Scientist: The target is a bacterial PilZ domain-containing protein: MELFRLGQEIKILAELDGQVHEFDTKIHSIDADEISVYAFYKGQDLPCEPGFDVEILFTMPDAYYSIRSTVLRTESDADHLVVLKGVQDRINRQQRRRFFRVATRLRIAFAFLGFEEGKKQKIVRSTFTKNISGGGLYFYFEEPLRLGEVLPIELFLPDEEQPIEAKGRIVRKDNVTKPDVMLNAYGINFEKISESDRTKLISFLNRLQSRVKQS

The starting nanobody, numbered sequentially, is: DVQLVESGGGLVQPGGSLRLSCAYSGSTSDVYQVDWYRQAPGKERELVAGIPLVFRRYADSTNYADSVKGRFTISRDSAKNTVYLQMNSLKPEDTAVYYCNARAPEDYRNYNYWGQGTQVTVSS

Predicted complex (target, then binder):
């Protein structure tokens, strides 16, 4: 494991009381199966119960990294240390961005395999979003869709001639009560979207969010 | 609202060909699917062929009833807001009123818009 250096400052994410908190710390030692960090650093106490799940965040020159780990033990000699499970086989080398959501009505189209005219076939539908982010969208729809299904999606921005193309997974399904109609609500996470299209979407959403927040 | 006008129907001999047209107009920007249906005397209306107006970059977006595969071809001219049904190797069983259907969303609902139909008669 050559991503970590002695004395490197890192962040630890931990979920406390249902909320994610960040803690700054510094690497004290590294070996093949364990990494130790300072339990007390810059006025913060790192959670240290054995078995506690944490996420290690650190920055390389061109990317953010995250690694899931677990607290193994504490050591209280001259330095108060938290020992974390070795991370050699558990590095996720992906740049993750948290995406804010904007309540906005944009036209989408999507396709799925369904039953129509007595046979299974590709079905295309269109509707409008309730909210959207750079990472997904939420919409109401009358027909049933399957949780976990991955759908091709086109998203139509008013300032673009070509739709944004994505593949999205249905990760949430809710029932929604409206007068005189039964609806489902679906949350979609984008699993495949080009960075060019994601940038166009985020740029559009930033412009909308700026107008909304001014009110 | 979307208005649909079918044309191109008529009388033709078995083995002949016709091309039907469906011109759609009105509030058409959100129309995402156009289908041809037919209804023979004494039978229920059935889907013949459909073409999405979205996912233009994907191949194989059209669908066909089994009874017309290989004989009928659906196509579109987006500049003219028109969908065509080329019907080749016509059989007496193809005799029906042919209807165009357009689908568009409004808020969380989808609406179907229908034309008046055009008669196709395949007879000696």
């Amino acid at each position: 494991m050559e991503l970590f250096r002695l004395g490197q400052e890192i962040k630890i994410l931990a979920e406390l009381d249902g909320q994610v908190h960040e803690f700054d710390t510094k690497i004290h030692s590294i070996d093949a199966d364990e990494i130790s960090v300072y339990a007390f650093y810059k006025g913060q106490d790192l959670p240290c119960e054995p078995g506690f799940d944490v996420e290690i965040l650190f920055t390389m020159p061109d990317a953010y990294y995250s690694i899931r780990s677990t607290v193994l033990r504490t050591e209280s000699d001259a330095d108060h240390l938290v020992v974390l499970k070795g991370v050699q086989d558990r590095i996720n080398r992906q740049q993750r961005r948290r995406f804010f959501r904007v309540a906005t009505r944009l036209r989408i189209a999507f396709a799925f395999l369904g039953f129509e005219e007595g046979k299974k076939q590709k079905i295309v539908r269109s509707t409008f979003t309730k909210n959207i982010s750079g990472g997904g969208l939420y919409f109401y729809f009358e027909e049933p869709l399957r949780l976990g299904e991955v759908l091709p999606i086109e998203l139509f921005l008013p300032d673009e001639e070509q739709p944004i193309e994505a593949k999205g997974r249905i990760v949430r399904k809710d029932n929604v009560t409206k007068p005189d109609v039964m609806l489902n609500a679906y949350g979609i996470n984008f699993e495949k979207i080009s960075e060019s299209d994601r940038t166009k979407l985020i740029s559009f959403l930033n412009r909308l969010q700026s107008r909304v927040k001014q009110s | 609202d979307v208005q649909l006008v079918e044309s191109g129907g008529g009388l033709v001999q078995p083995g002949g060909s016709l091309r039907l047209s469906c011109a759609y107009s009105g509030s058409t920007s959100d129309v995402y699917q156009v289908d041809w249906y037919r209804q023979a005397p004494g039978k229920e209306r059935e889907l013949v062929a459909g073409i999405p107006l979205v996912f233009r970059r994907y191949a194989d977006s059209t669908n066909y009833a089994d009874s017309v595969k290989g004989r009928f071809t659906i196509s579109r001219d987006s500049a003219k807001n028109t969908v065509y049904l080329q019907m080749n190797s016509l059989k007496p069983e193809d005799t029906a009123v042919y209807y165009c259907n357009a689908r568009a969303p409004e808020d969380y609902r989808n609406y179907n818009y229908w034309g008046q139909g055009t008669q196709v008669t395949v007879s000696s």

Colleague: Every structure and outcome here comes from a model's prediction rather than an experiment.

Scientist: What happens with Asp30Ser and Asp107Glu in the binder?

Colleague: Predicted binding is about the same, so neither is kept. In CDR1, Asp30 forms a salt bridge with the target's Arg107, which serine only grazes. In CDR3, either acid at 107 just brushes the target's Arg105, Thr127 and Phe128. The salt bridge seems dispensable.

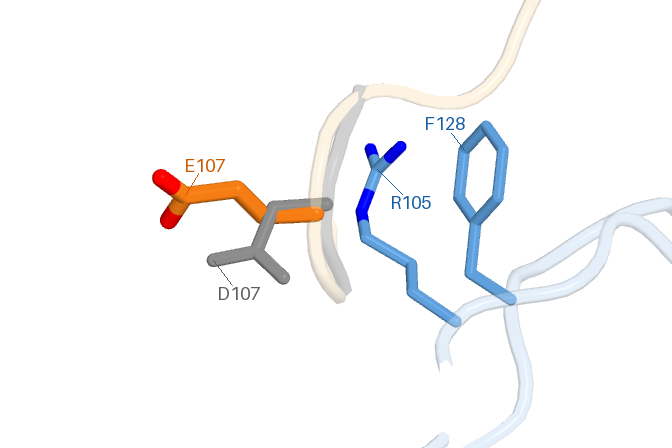
Asp107Glu near the target's Arg105 and Phe128, with the old side chain gray, the new one orange and target residues blue. Throughout, dashed lines are the polar contacts of just the one model drawn; the text counts only contacts that most of the models share.

Scientist: And Val54Gly with Tyr108Ser?

Colleague: A large predicted loss. Val54 in CDR2 rests against the target's Ala109 and Phe156, and Tyr108 in CDR3 against its Tyr140, Val181 and Leu183. Both changes remove hydrophobic surface, and no reliable complex emerges. Either could be responsible.

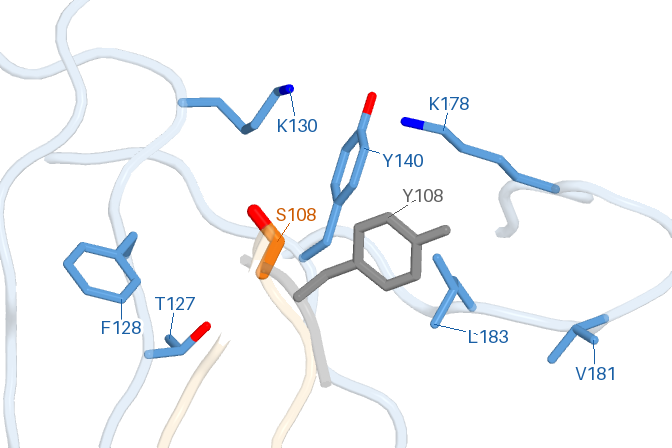
Tyr108Ser with the target's Tyr140, Val181 and Leu183.

Scientist: How do Asp30Phe and Tyr32Leu fare?

Colleague: Predicted binding is weaker. Phe30 trades the salt bridge for packing on the target's Arg107, Ser126 and Phe156, while Leu32 keeps tyrosine's contacts with the target's Val124, Arg125 and Ser126. Elsewhere, binder Asp66 loses its salt bridge to target Lys119, and binder Pro105 leaves target Phe128. The binder may be shifting to accommodate the new ring.

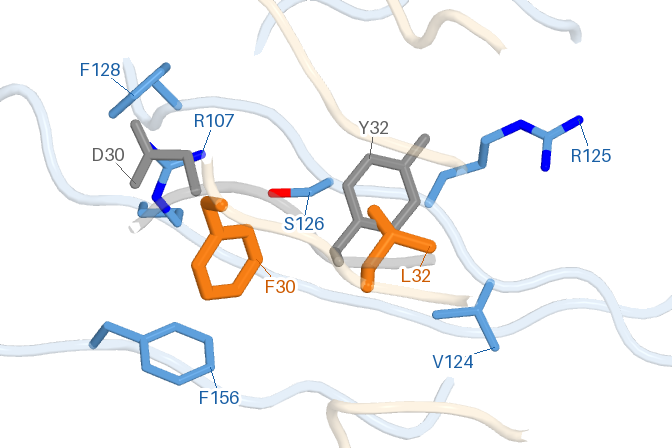
Tyr32Leu and Asp30Phe with the target's Arg107, Val124, Arg125, Ser126 and Phe156.

Scientist: What about Phe55Tyr and Glu106Asp?

Colleague: The predicted effect is strongly negative, with no dependable binding mode. Phe55 in CDR2 nestles among the target's Ala109, Phe110, Val124, Pro152, Ile153 and Glu154, with a backbone hydrogen bond to Glu154. Binder Glu106 hardly reaches target Phe128, so I suspect the hydroxyl added in that largely nonpolar site.

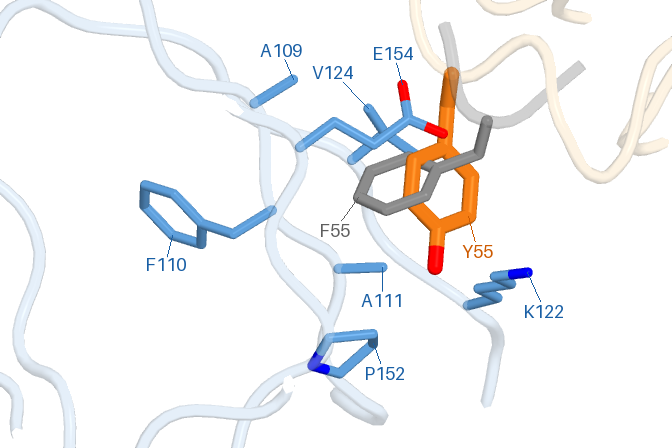
Phe55Tyr with the target's Ala109, Phe110, Val124, Pro152 and Glu154.

Scientist: Suppose Val54Gly comes with Arg109Gly.

Colleague: That design is far inferior by the score and cannot be placed reliably. The side chains that touch the target's Ala109 and Phe156 from CDR2, and its Glu142 from CDR3, are gone. Glycine also loosens loops. Val54Gly recurring in large losses suggests valine matters, though it is never changed alone.

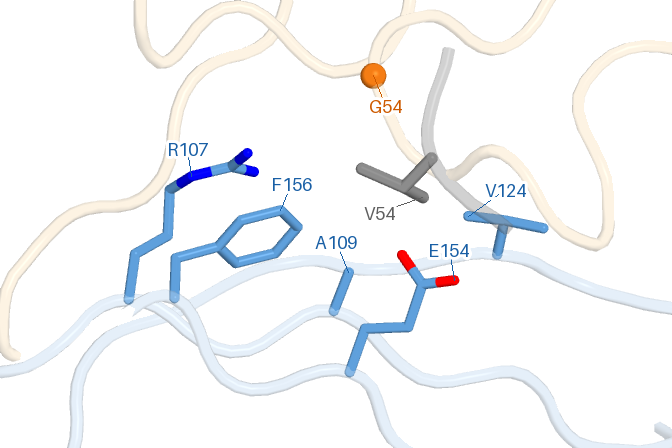
Val54Gly with the target's Ala109 and Phe156.

Scientist: What do Tyr32Gln and Gln33Met do in CDR1?

Colleague: Predicted binding is much weaker, and the binder's position becomes uncertain. Tyr32 lies along the target strand from Val124 to Ser126, whereas Gln33 only skims Val124. Replacing a broad ring with a flexible polar chain is the likelier cause.

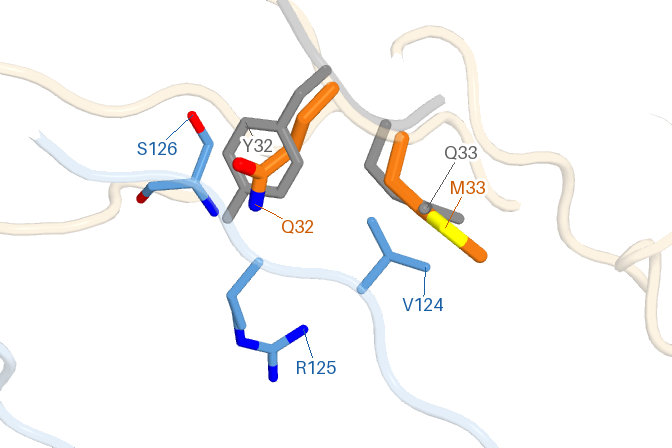
Tyr32Gln and Gln33Met beside the target's Val124, Arg125 and Ser126.

Scientist: And Phe55Trp with Asp107Gly?

Colleague: The predicted loss is large, again without a trustworthy complex. Tryptophan may be too bulky for phenylalanine's place between the target's Ala109 and Pro152. Binder Asp107 has little contact to lose, but glycine could unsettle CDR3.

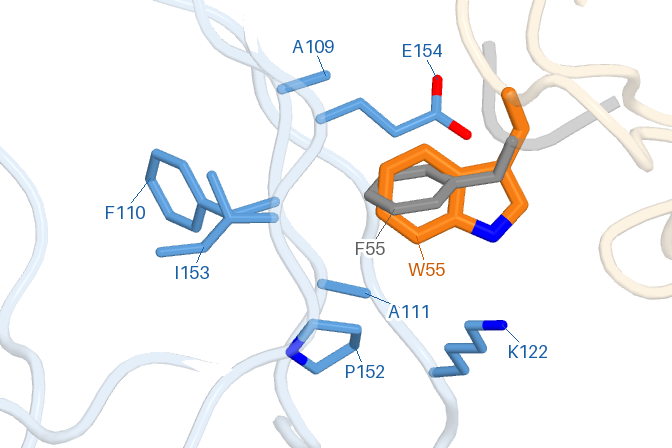
Phe55Trp with the target's Ala109, Phe110, Pro152, Ile153 and Glu154.

Scientist: Where do Asp30Asn and Tyr32Glu lead?

Colleague: To much weaker predicted binding. Asn30 replaces the salt bridge with a backbone hydrogen bond to target Arg107 and touches target Phe128. Glu32 hydrogen-bonds to target Ser126 and still meets Arg125, but stops packing on Val124. Binder Val54 also loses target Phe156. New polar bonds apparently cannot replace that nonpolar packing.

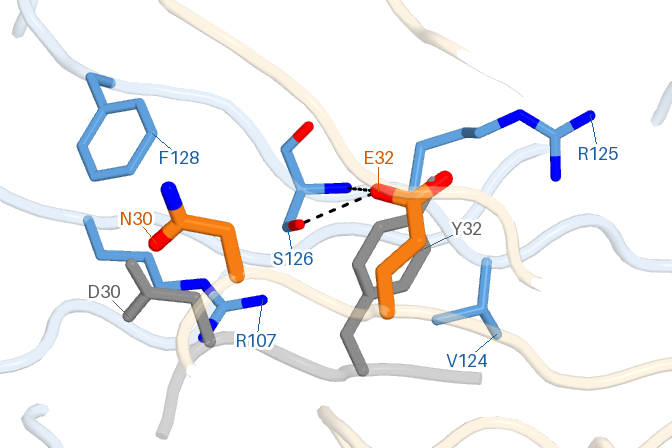
Tyr32Glu and Asp30Asn with the target's Arg107, Val124, Arg125, Ser126 and Phe128.

Scientist: What about Asp107Glu with Asn112Arg, both in CDR3?

Colleague: A predicted gain, and this becomes the parent sequence. Glu107 remains at the fringe, and neither residue at 112 holds a steady target contact. The additions lie elsewhere: binder Tyr37 hydrogen-bonds to target Glu117, and binder Arg103 forms a salt bridge with target Glu116. Asp107Glu brings no gain alongside Asp30Ser, hinting that Arg112 contributes, perhaps indirectly.

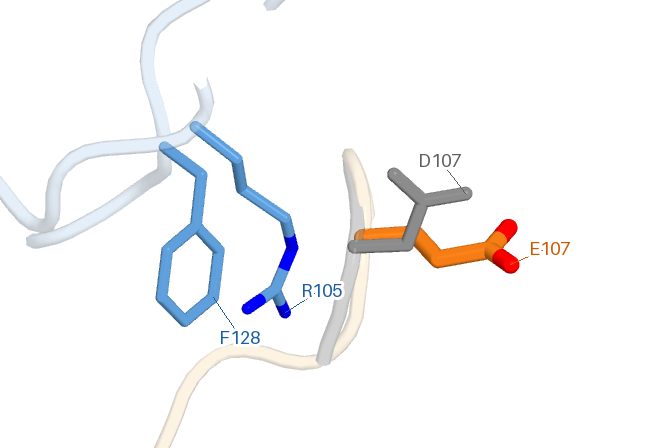
Asp107Glu near the target's Arg105 and Phe128.

Scientist: On that parent, what do Phe55His and Tyr108Leu do?

Colleague: The predicted effect is sharply negative, leaving no credible pose. Histidine is smaller and more polar than Phe55, probably a poor match for a site that now includes target Ala111. Leucine could in principle keep Tyr108's hydrophobic contact with target Val181 and Leu183, so position 55 is my main suspect.

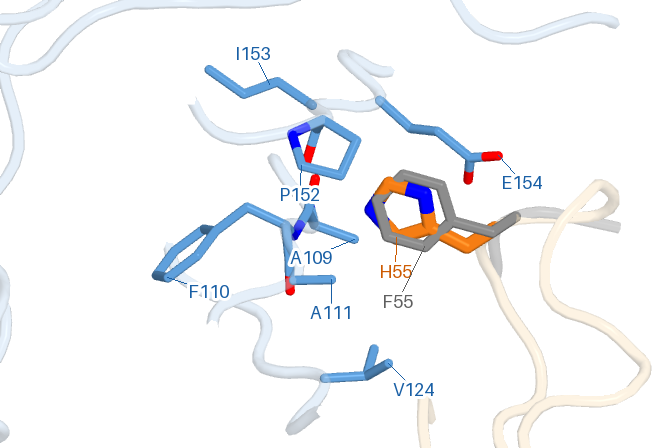
Phe55His with the target's Ala109, Phe110, Ala111, Val124 and Pro152.

Scientist: And Asp30Ile with Tyr58His?

Colleague: The predicted effect is neutral, so the parent stays. Isoleucine gives up the salt bridge to target Arg107, and CDR2 position 58 loses its faint touch on target Glu165. Binder Glu107 gains a hydrogen bond to target Thr127, while those to the target's Glu117 and Gln121 disappear. Neither replaced side chain looks essential.

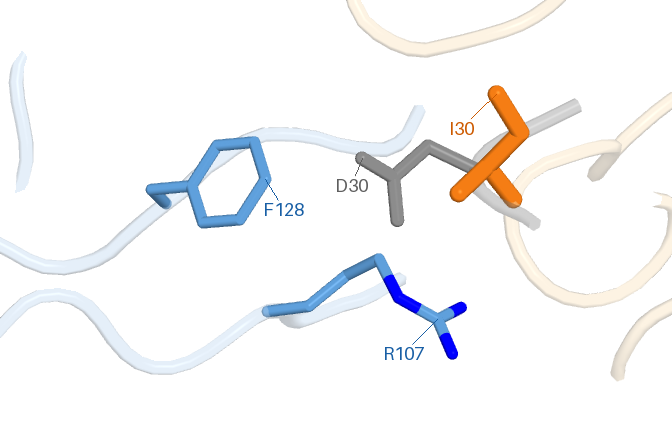
Asp30Ile near the target's Arg107 and Phe128.

Scientist: How does Asp30Lys do with Tyr32Leu?

Colleague: It is level with the parent sequence by the score and is not adopted. Lys30 has only glancing contact with the target's Arg107 and Phe128, Leu32 preserves the packing from target Val124 to Ser126, and binder Arg109 gains a salt bridge to target Glu142. Leucine can apparently stand in for tyrosine, casting suspicion on Phe30 earlier, although the parent differs.

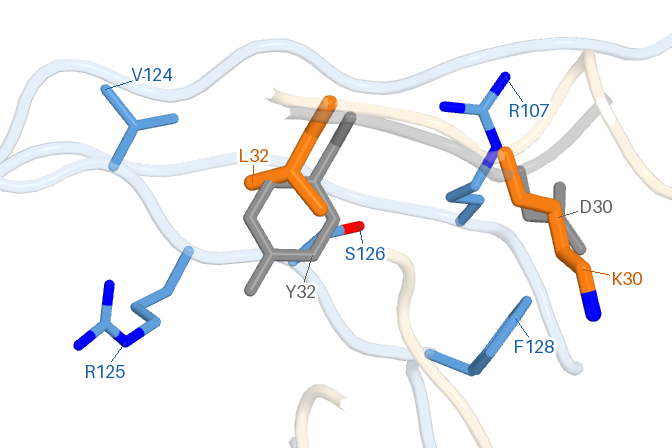
Tyr32Leu and Asp30Lys with the target's Arg107, Val124, Arg125, Ser126 and Phe128.

Scientist: What follows from Tyr32Ser and Tyr58Arg?

Colleague: A predicted loss. Serine scarcely reaches the strand that tyrosine covers, and binder Asp30 stops packing on target Arg107. Arg58 only brushes the target's Pro152, Glu165 and Lys167. New salt bridges to the target's Glu165 and Glu142 do not compensate, consistent with position 32 needing nonpolar bulk.

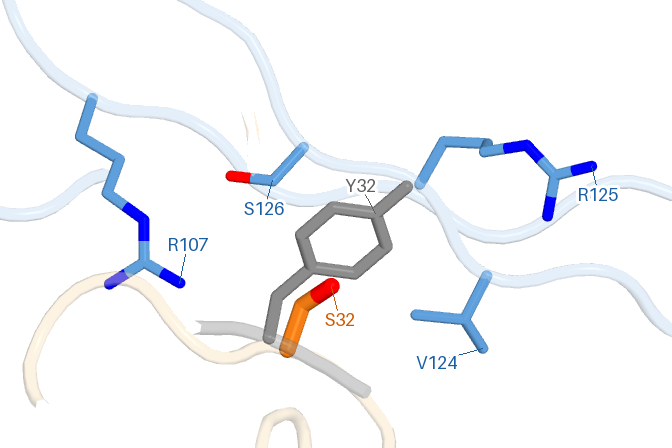
Tyr32Ser with the target's Arg107, Val124, Arg125 and Ser126.

Scientist: And Arg103Pro with Glu107Asp?

Colleague: Predicted binding is far weaker. Arg103 in CDR3 pairs with target Glu116, despite lying near the like-charged target Arg125. Proline loses that salt bridge and may distort the loop, and hydrogen bonds to the target's Glu117 and Gln121 vanish too. Asp107 merely restores the starting residue, so I suspect proline more.

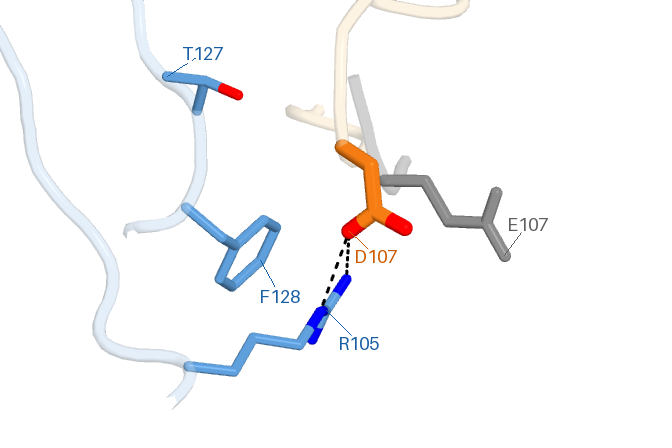
Glu107Asp near the target's Arg105, Thr127 and Phe128.

Scientist: What about Tyr58Val and Tyr108Pro?

Colleague: Predicted binding is essentially unchanged, and the parent stands. Val58 has no lasting contact, and Pro108 abandons the target's Val181 and Leu183, just grazing its Glu142. New salt bridges, binder Arg56 to target Glu165 and binder Glu107 to target Lys130, may compensate. Tyr108 seems replaceable, pointing to CDR2 in the earlier losses involving it.

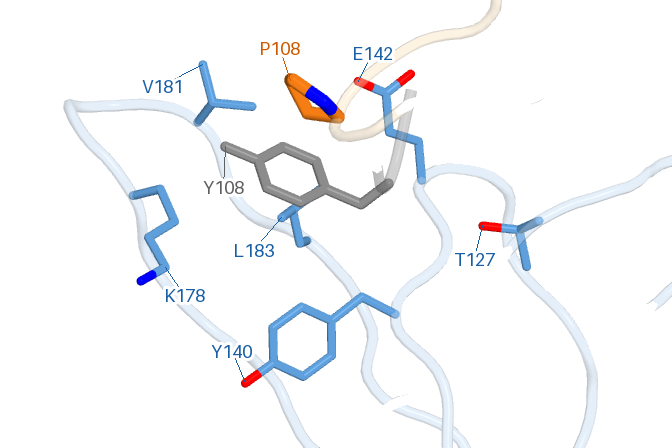
Tyr108Pro with the target's Glu142, Val181 and Leu183.

Scientist: How do Phe55Tyr and Tyr108Asp turn out?

Colleague: They bring a large predicted loss. Tyr55 occupies the same site and hydrogen-bonds to the backbone of target Pro152, but loses target Ile153 and the backbone bond to Glu154. Neighboring Val54 comes off target Phe156. Asp108 forms salt bridges with the target's Lys130 and Lys178, yet disturbed CDR2 packing may outweigh them.

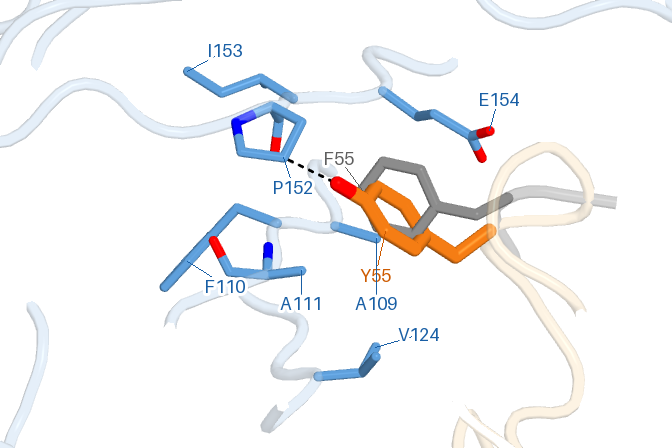
Phe55Tyr with the target's Ala109, Phe110, Pro152, Ile153 and Glu154.

Scientist: And Asp30Tyr with Tyr108Gln?

Colleague: There is no clear predicted gain or loss, so neither carries forward. Tyr30 packs on the target's Arg107 and Phe128 without the salt bridge, so a ring there is not necessarily harmful. Gln108 meets target Tyr140 instead of Val181 and Leu183. Added salt bridges to the target's Glu165 and Arg105 may help balance the exchange.

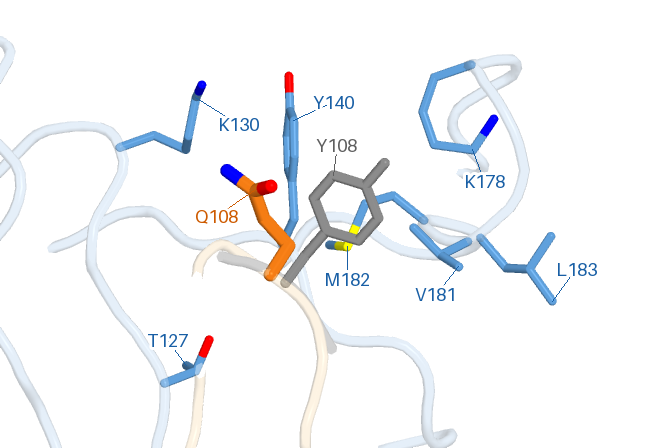
Tyr108Gln with the target's Tyr140, Val181 and Leu183.

Scientist: What do Ser29Arg and Tyr111Lys do?

Colleague: Predicted binding is stronger, and both are kept. In CDR1, Ser29 hardly contacts target Arg107, whereas Arg29 makes a backbone hydrogen bond to it. Neither residue at CDR3 position 111 steadily touches the target. Binder Glu107 gains a backbone hydrogen bond to target Thr127, but bonds to the target's Glu117, Gln121 and Ser126 go. These contacts neither fully explain the gain nor separate the changes.

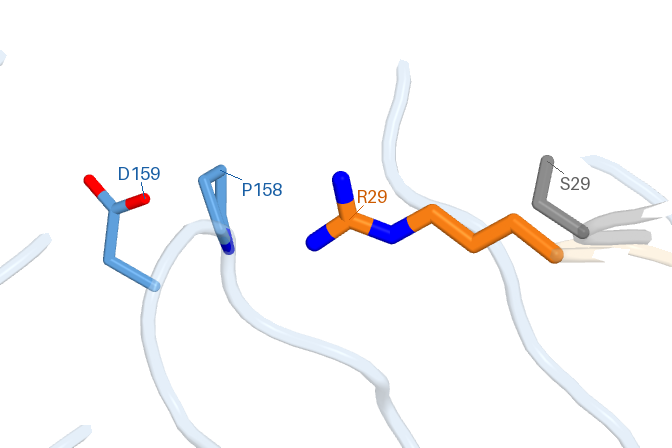
Ser29Arg near the target's Pro158 and Asp159.

Scientist: Which design is best overall?

Colleague: The one carrying Ser29Arg, Asp107Glu, Tyr111Lys and Asn112Arg. It is far superior to the start by the score, with a confidently predicted interface: DVQLVESGGGLVQPGGSLRLSCAYSGSTRDVYQVDWYRQAPGKERELVAGIPLVFRRYADSTNYADSVKGRFTISRDSAKNTVYLQMNSLKPEDTAVYYCNARAPEEYRNKRYWGQGTQVTVSS

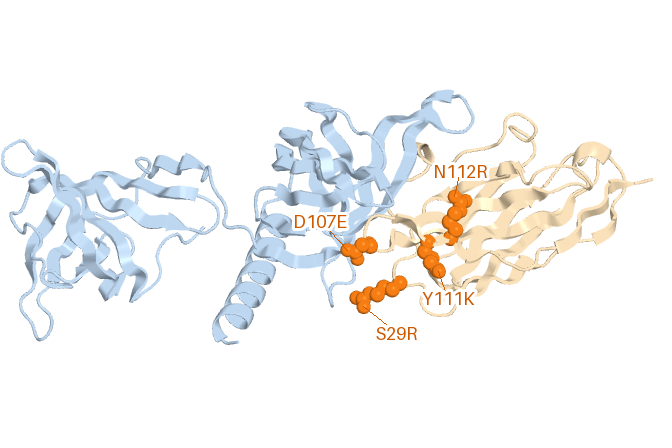
The whole final complex, with the target pale blue, the binder pale orange and side chains that differ from the start as orange spheres.

Scientist: So what does this target want from a binder?

Colleague: The predictions favor a hydrophobic anchor in CDR2: Phe55 among the target's Ala109, Phe110, Val124 and Pro152 to Glu154, with Val54 against its Ala109 and Phe156. Binder position 32 appears to need a sizeable hydrophobic side chain, tyrosine or possibly leucine, along target Val124 to Ser126. Arg103 is worth retaining opposite target Glu116. Binder positions 30, 58 and 108 accept varied residues.

They also favor Glu107 with Arg112, and Arg29 with Lys111. Both pairs add positive charge outside the anchor, though that is not established as the cause. They disfavor designs with tyrosine, tryptophan or histidine at 55, glycine at 54, serine, glutamine or glutamate at 32, or proline at 103. Because changes come in pairs, these individual preferences are inferences. Above all, avoid trading the anchor's packing for extra polar contacts.